Client: The target is spermidine synthase, with this sequence: MEELRTLARHTGPHGELALRLRTGPDGEVHELVVDGAFAMDSRETASERRLAGLVAEHGALGRVLVGGLGLGYTATALLEAGAGRVEVVELEAALVRWAHEGVTPQLGALATHPRCRLHVDDVARWIATAEPGSLDAVVLDVDNGPDFLIHPGNAELYQTPRLAAALRLLRPGGVLVVWCQHRTPQLRERLSELGPTAEEVVPVEREGHRLEYALYTVRADPSGTAIVQP

The starting minibinder is: MTDKELAKLMIEAYKELSKKYDPKEVVKKLQKEVMKTDAKSYFAAYFMLQKFFQKIVENPEKSAKENLKELAELLEEFYKKV

Predicted structure:
């Protein structure tokens, strides 16, 4: 018999944010629910670990920007893989506050990690104002992907102008990684127009159903971004 | 609520939602209703719907009518099982 308890709740301009604890025979699982939609939980984190592996394989573990905090597993996986500095940008101020309060052990550990900093901000604004060429990797883990947006305002992050701006932040040889809760062919096409793009499917099992998360990587030009003038 | 009551809730919501929304929106709205409940199988129902959403995205050639018909069948199957 499973029990479900709300550990923290906030209602703001983007809807309701709830952090819940599900307790059952398999132990305790933290759930993040955003505006009534399941966002993620602590039981299934294979895609976050694989994402960090992809960044490592590209040699891009120096300075990493992460759009989206969630329950902290993406940033934690990057730190465990050896990232030198992780900047996490999270739209929901309440979630960052809960991390600093240690509402879950994972978020608490992340909030005090010496190589990680949590920022309350819109990642689109951060991308628009950050120094070009200053990052080894940009990770967009802000939403479920363009076909299942939790926050409608995130739609532009998956469009060519914002994706191109994210790539501009990368040092030569850096990588952009976009997490999606399923394969997203239109996003793959847009990314392929911007640089060499790979799709990796991460299979997961949820309640007897086989699901497929998708990771998209786009490599920055190893020689730097050369803009050909008309 | 019981799992049978959850199944009935989803079918009743589907009937109203399918009149107004395309299949992807119907699935998303059903998922929100499911997450509001304390039914034992709320999580199983959520991921059943998520798998169906994945099928819609992966098969863009299917019409809205076909997708809604298949969703209705899925909900009836769930109702019979619980």

Consultant: Every structure and binding effect here comes from computed models of the complex, with nothing measured.

Client: Is the binder mutation K51E likely to hurt the interaction with the target?

Consultant: No, it is predicted to help, and the variant becomes the baseline. On helix 3, lysine rests against target H209 and L211. Glutamate gives up L211, keeps a hydrogen bond to the R210 backbone and adds one to H209. An acid plausibly suits this histidine and arginine patch better.

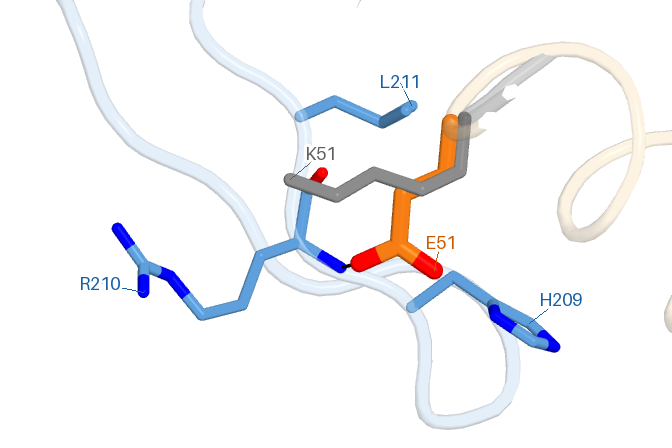
K51E beside target H209, R210 and L211, with the old side chain gray, the new one orange and target residues blue. Each close-up shows one of several predicted models, with close polar atoms joined by dashes; the discussion ignores those that don't recur across predictions.

Client: Which binds more tightly, the baseline or a variant with K28V, Y42D and A44V?

Consultant: The baseline, by a wide predicted margin. Binder Y42 touches target L4 and hydrogen-bonds to R20, R22 and E31, whereas aspartate only grazes R20. Binder V28 still meets target F148, while V44 loosens contact with E207. Losing the tyrosine looks costliest, though this step doesn't isolate it.

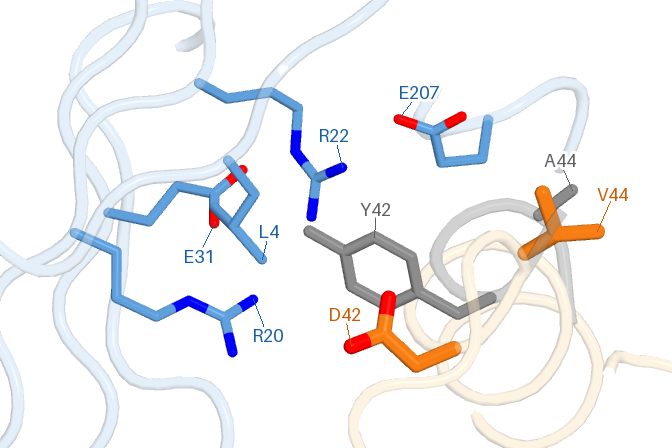
Y42D and A44V with target L4, R20, R22, E31 and E207.

Client: Should I expect F47L, E51D and F53W to leave binding intact, or change it?

Consultant: Expect a large change for the worse. Binder L47 no longer reaches target F38 or L211, the shorter D51 loses both of glutamate's hydrogen bonds, and W53 keeps target F148 but drops H182. Any of these losses along helix 3 could contribute.

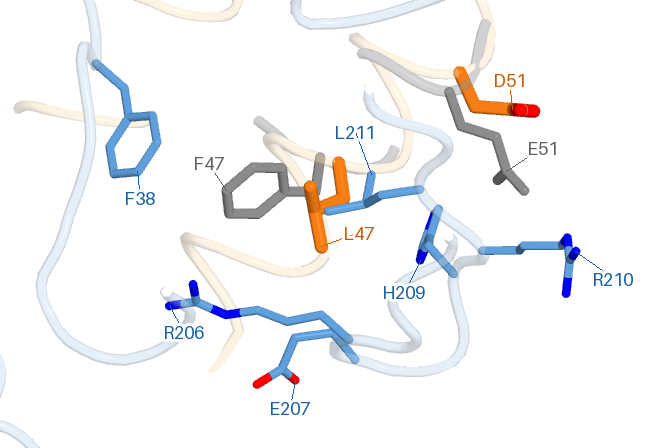
F47L and E51D with target F38, H209, R210 and L211.

Client: True or false: Y42Q, F43L and E51G would cost some binding.

Consultant: True, and the predicted loss is large. In the baseline, these positions touch target residues including R22, E31, F38 and H209. The variant cannot be placed reliably on the target, so there are no new contacts to explain the result.

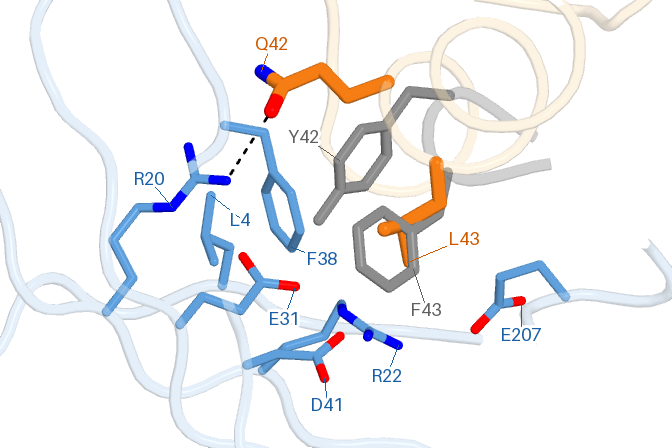
F43L and Y42Q with target L4, R20, R22, E31, F38 and E207.

Client: Does Y42D alone improve binding?

Consultant: No, predicted binding is far worse, with no dependable placement. Aspartate probably cannot span the target's strand residues L4, R20, R22 and E31 as tyrosine does, and it would bring a negative charge near E31.

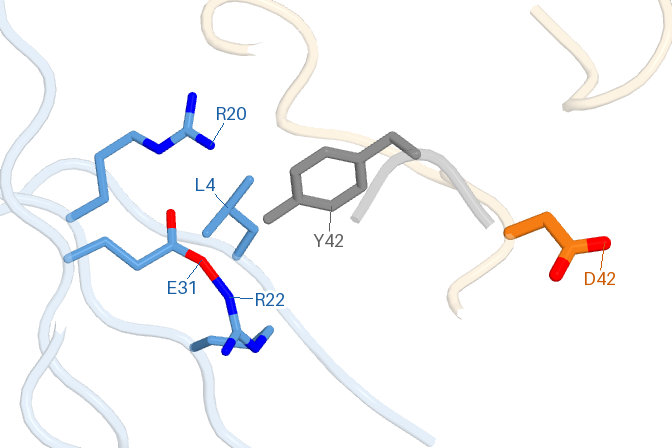
Y42D laid onto the earlier design's pose, with target L4, R20, R22 and E31.

Client: Are K28Q, F43M and F47D likely to hurt the interaction?

Consultant: Yes, severely in the prediction, which leaves the binder's position uncertain. Binder F47 normally lies against target F38, L211 and their neighbors. Burying a charge there would probably be costly, but the other two mutations may share the blame.

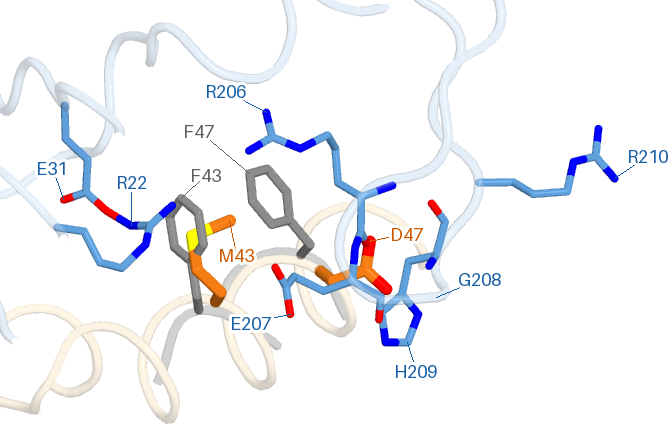
F43M and F47D laid onto the earlier design's pose, with target R22, E31, R206, E207 and H209.

Client: Compare the F43L, Q54Y and E58D variant with the baseline: which binds more tightly?

Consultant: The variant is predicted to, so all three mutations join K51E in the baseline. Binder Q54 touches target L211 and bonds to the E212 backbone; tyrosine instead lies against F148, Q181 and H182, hydrogen-bonding to Q181. Binder E58 sits near the like charge of target E212, whereas aspartate bonds to H182. Binder L43 retains target R22, F38 and E207 but loses E31. A better fit to the target's loops may explain the gain, though no single mutation can be credited.

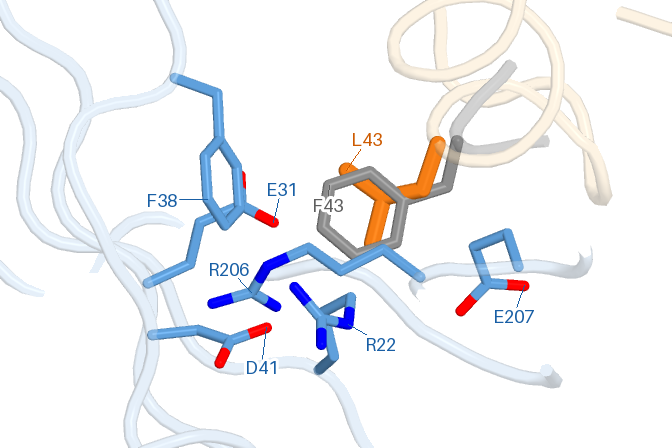
F43L with target R22, E31, F38 and E207.

Client: Would K32A, Y46M and V57K preserve binding or change it?

Consultant: Predicted binding changes for the worse. Binder K32 on helix 2 loses its salt bridge and hydrogen bond to target D35. Replacing binder Y46 removes its bond to the target's F38 backbone, and methionine touches A39 instead. A new salt bridge from binder K57 to target D147 apparently cannot compensate.

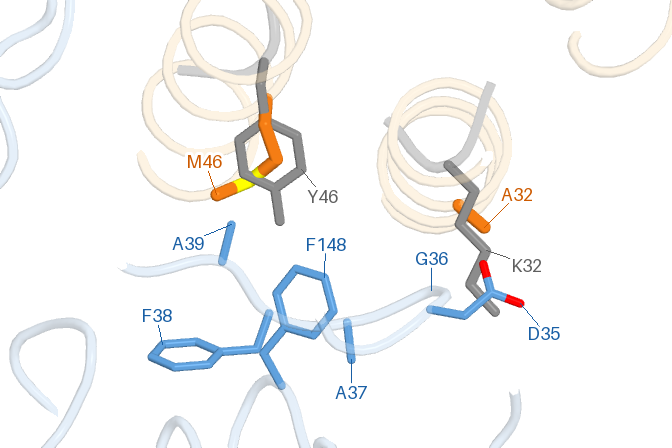
K32A and Y46M with target D35, G36, F38 and A39.

Client: True or false: Q50L would weaken binding.

Consultant: True, modelled binding drops sharply, and no clear binding arrangement emerges. Binder Q50 sits against target F148 and L211 while hydrogen-bonding to Q181. Leucine could suit the hydrophobic neighbors but cannot make that bond, which suggests the amide matters.

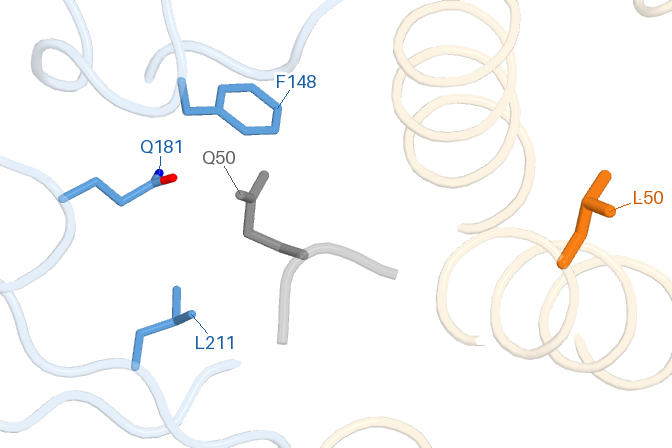
Q50L laid onto the earlier design's pose, with target F148, Q181 and L211.

Client: Do M35R, A44E and Y46F make it bind better?

Consultant: No, predicted binding is much worse, and the binder shifts. Binder M35 nestles against target V33, G36 and F38, while arginine meets only A37. Binder F46 lacks the hydroxyl that bonds to the target's F38 backbone. Although binder E44 rests on target E207, the salt bridge to target D35 disappears. The shift makes individual effects hard to separate.

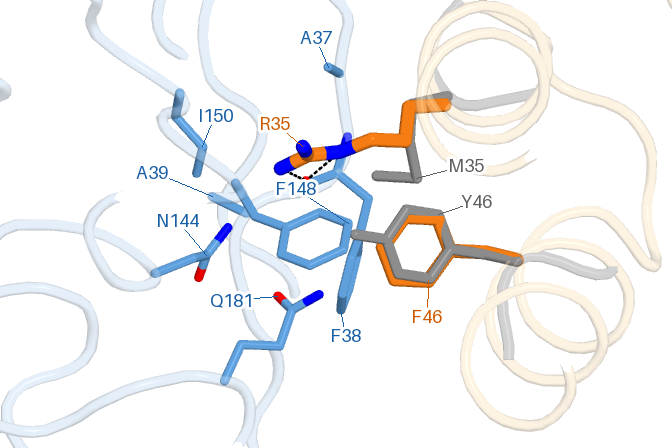
M35R and Y46F, with the old binder laid onto the new pose, beside target A37, F38, F148 and Q181.

Client: Is F53Y likely to harm the interaction?

Consultant: No, it is predicted to stay about the same, so the baseline keeps F53. Either ring contacts target F148. The added hydroxyl bonds to the target's D147 backbone, but binder K32 loses its bond to the backbone of target D35, perhaps offsetting the gain.

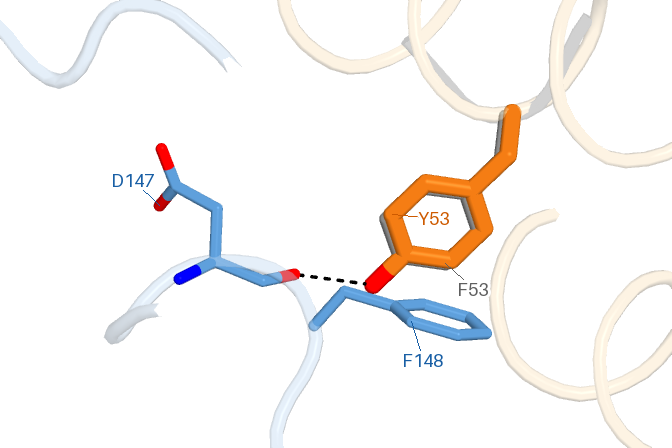
F53Y with target D147 and F148.

Client: Which holds the target more tightly, M35F or the baseline?

Consultant: The baseline, by far, in the models. Phenylalanine still touches target V33 and F38, but the G36 contact goes, and the binder's backbone hydrogen bond to target R20 gives way to packing. Binder K32 also loses its bond to the target's backbone. A rigid ring may fit here less well than flexible methionine.

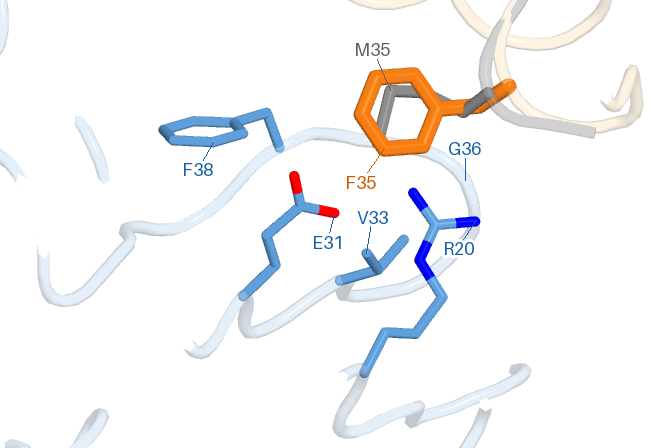
M35F with target R20, V33, G36 and F38.

Client: Should K28T, L43M and Q50S leave binding intact?

Consultant: No, expect it to be far weaker. Binder K28 touches target F148 and bonds to the L149 backbone, while threonine makes no lasting contact. Binder S50 loses target F148 and Q181, and binder M43 loses target R22. Shorter reach at positions 28 and 50 is a plausible cause.

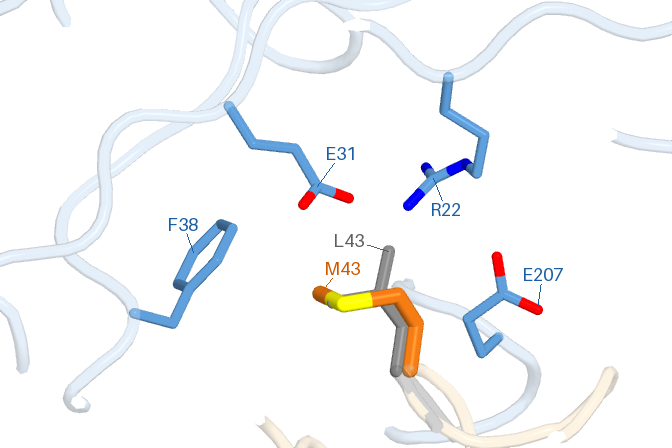
L43M with target R22, E31, F38 and E207.

Client: True or false: M48F, Q50H and D58E would sacrifice some binding.

Consultant: True, a great deal is predicted to go. Binder F48 only brushes target H209, where methionine sits snugly, and binder E58 loses the bond to target H182. Binder H50 loses target F148 yet still bonds to Q181, so that bond alone seems insufficient to protect this combination.

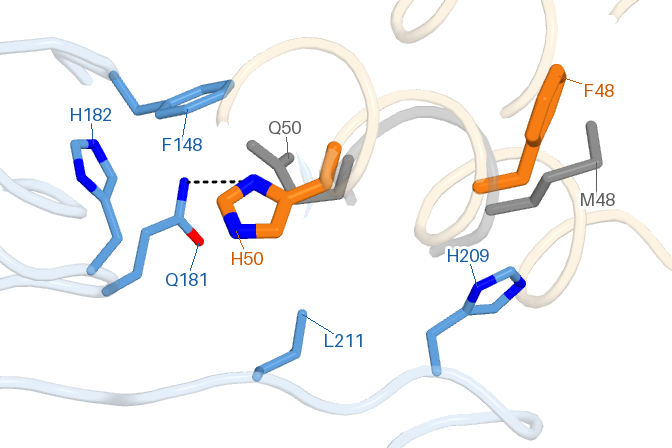
Q50H and M48F with target F148, Q181, H209 and L211.

Client: Does binding go up with K32H, E51K and Y54V?

Consultant: No, computed binding falls steeply. Binder H32 lacks the salt bridge to target D35, and binder K51 loses the bond to target H209. Valine keeps only target H182 among the tyrosine's partners. This step erodes three patches at once, and each may matter.

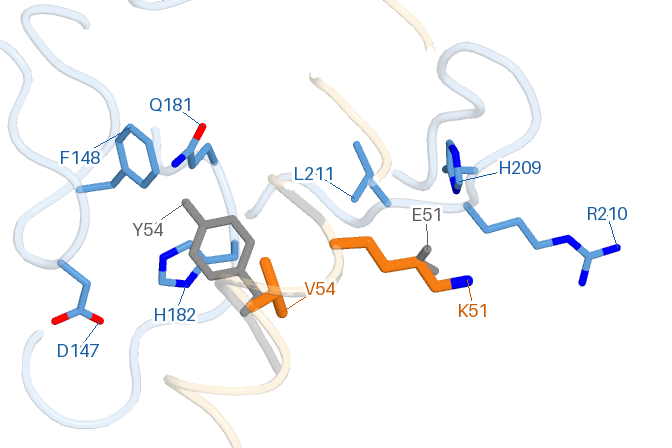
Y54V and E51K with target F148, Q181, H182, H209 and R210.

Client: Would Y42I, M48L and E51M hurt the interaction?

Consultant: Yes, the predicted damage is large, and the complex is too uncertain to read contacts from. The new side chains cannot reproduce the hydrogen bonds from binder Y42 to target E31 or binder E51 to target H209, which may account for it.

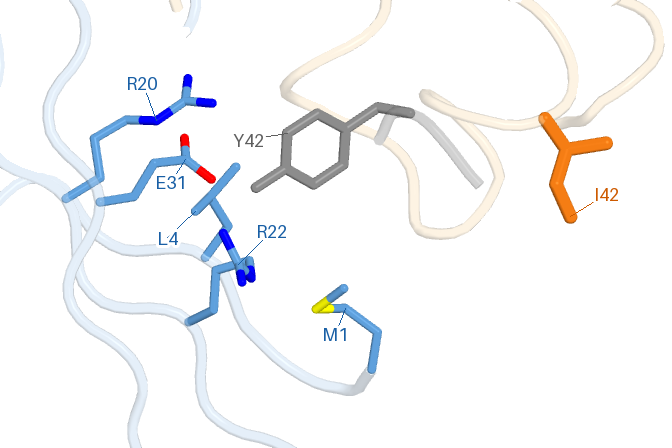
Y42I laid onto the earlier design's pose, with target L4, R20, R22 and E31.

Client: Between Y54L and the baseline, which binds more tightly?

Consultant: The baseline is predicted to bind much more tightly. Leucine touches target H182 and L211 but loses the tyrosine's F148 contact and Q181 hydrogen bond. Binder K28 and D58 lose their hydrogen bonds too. Hydrophobic character alone seems inadequate here.

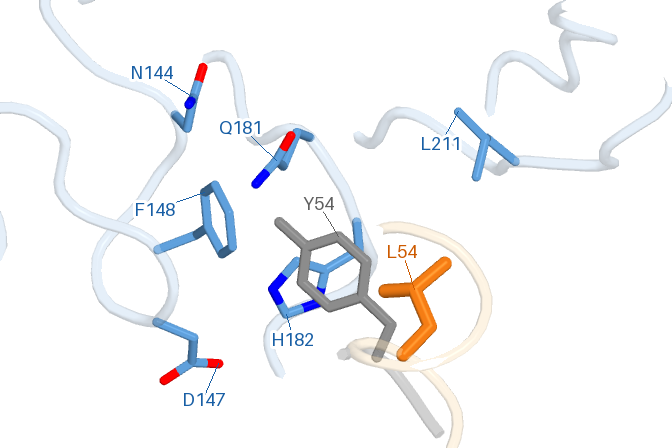
Y54L with target F148, Q181, H182 and L211.

Client: Which design comes out best overall?

Consultant: The one carrying F43L, K51E, Q54Y and E58D, which is predicted to bind far better than the start: MTDKELAKLMIEAYKELSKKYDPKEVVKKLQKEVMKTDAKSYLAAYFMLQEFFYKIVDNPEKSAKENLKELAELLEEFYKKV

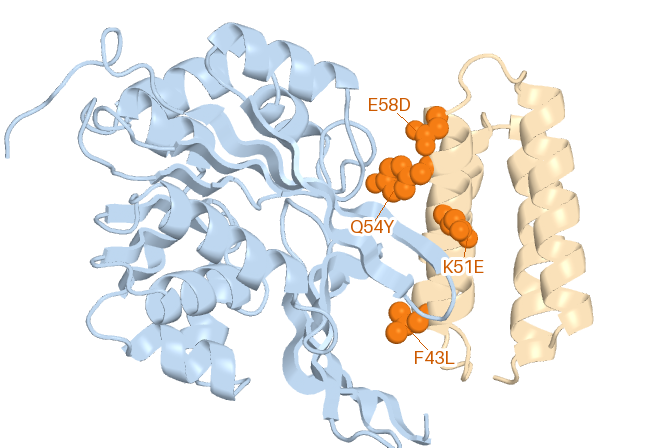
The whole final complex, with the target pale blue, the binder pale orange and side chains that differ from the start as orange spheres.

Client: What does this target want from a binder?

Consultant: The predictions favor side chains on helix 3 that both pack and hydrogen-bond. Single mutations support tyrosine at 42 against target L4, R22 and E31, glutamine at 50 and tyrosine at 54 around target F148 and Q181, and glutamate at 51 beside target H209. On helix 2, they favor flexible methionine at 35 against target V33 and F38.

Combined mutations give less direct support for lysines at 28 and 32 reaching target F148 and D35, tyrosine at 46 and phenylalanine at 47 on target F38, and aspartate at 58 by target H182. Leucine serves at 43 in the best design, and 53 accepts phenylalanine or tyrosine.

The predictions argue against aspartate at 42, leucine at 50 or 54, and phenylalanine at 35. More broadly, they disfavor trading a hydrogen-bonding side chain for a purely hydrophobic one, or for one too short to reach its partner.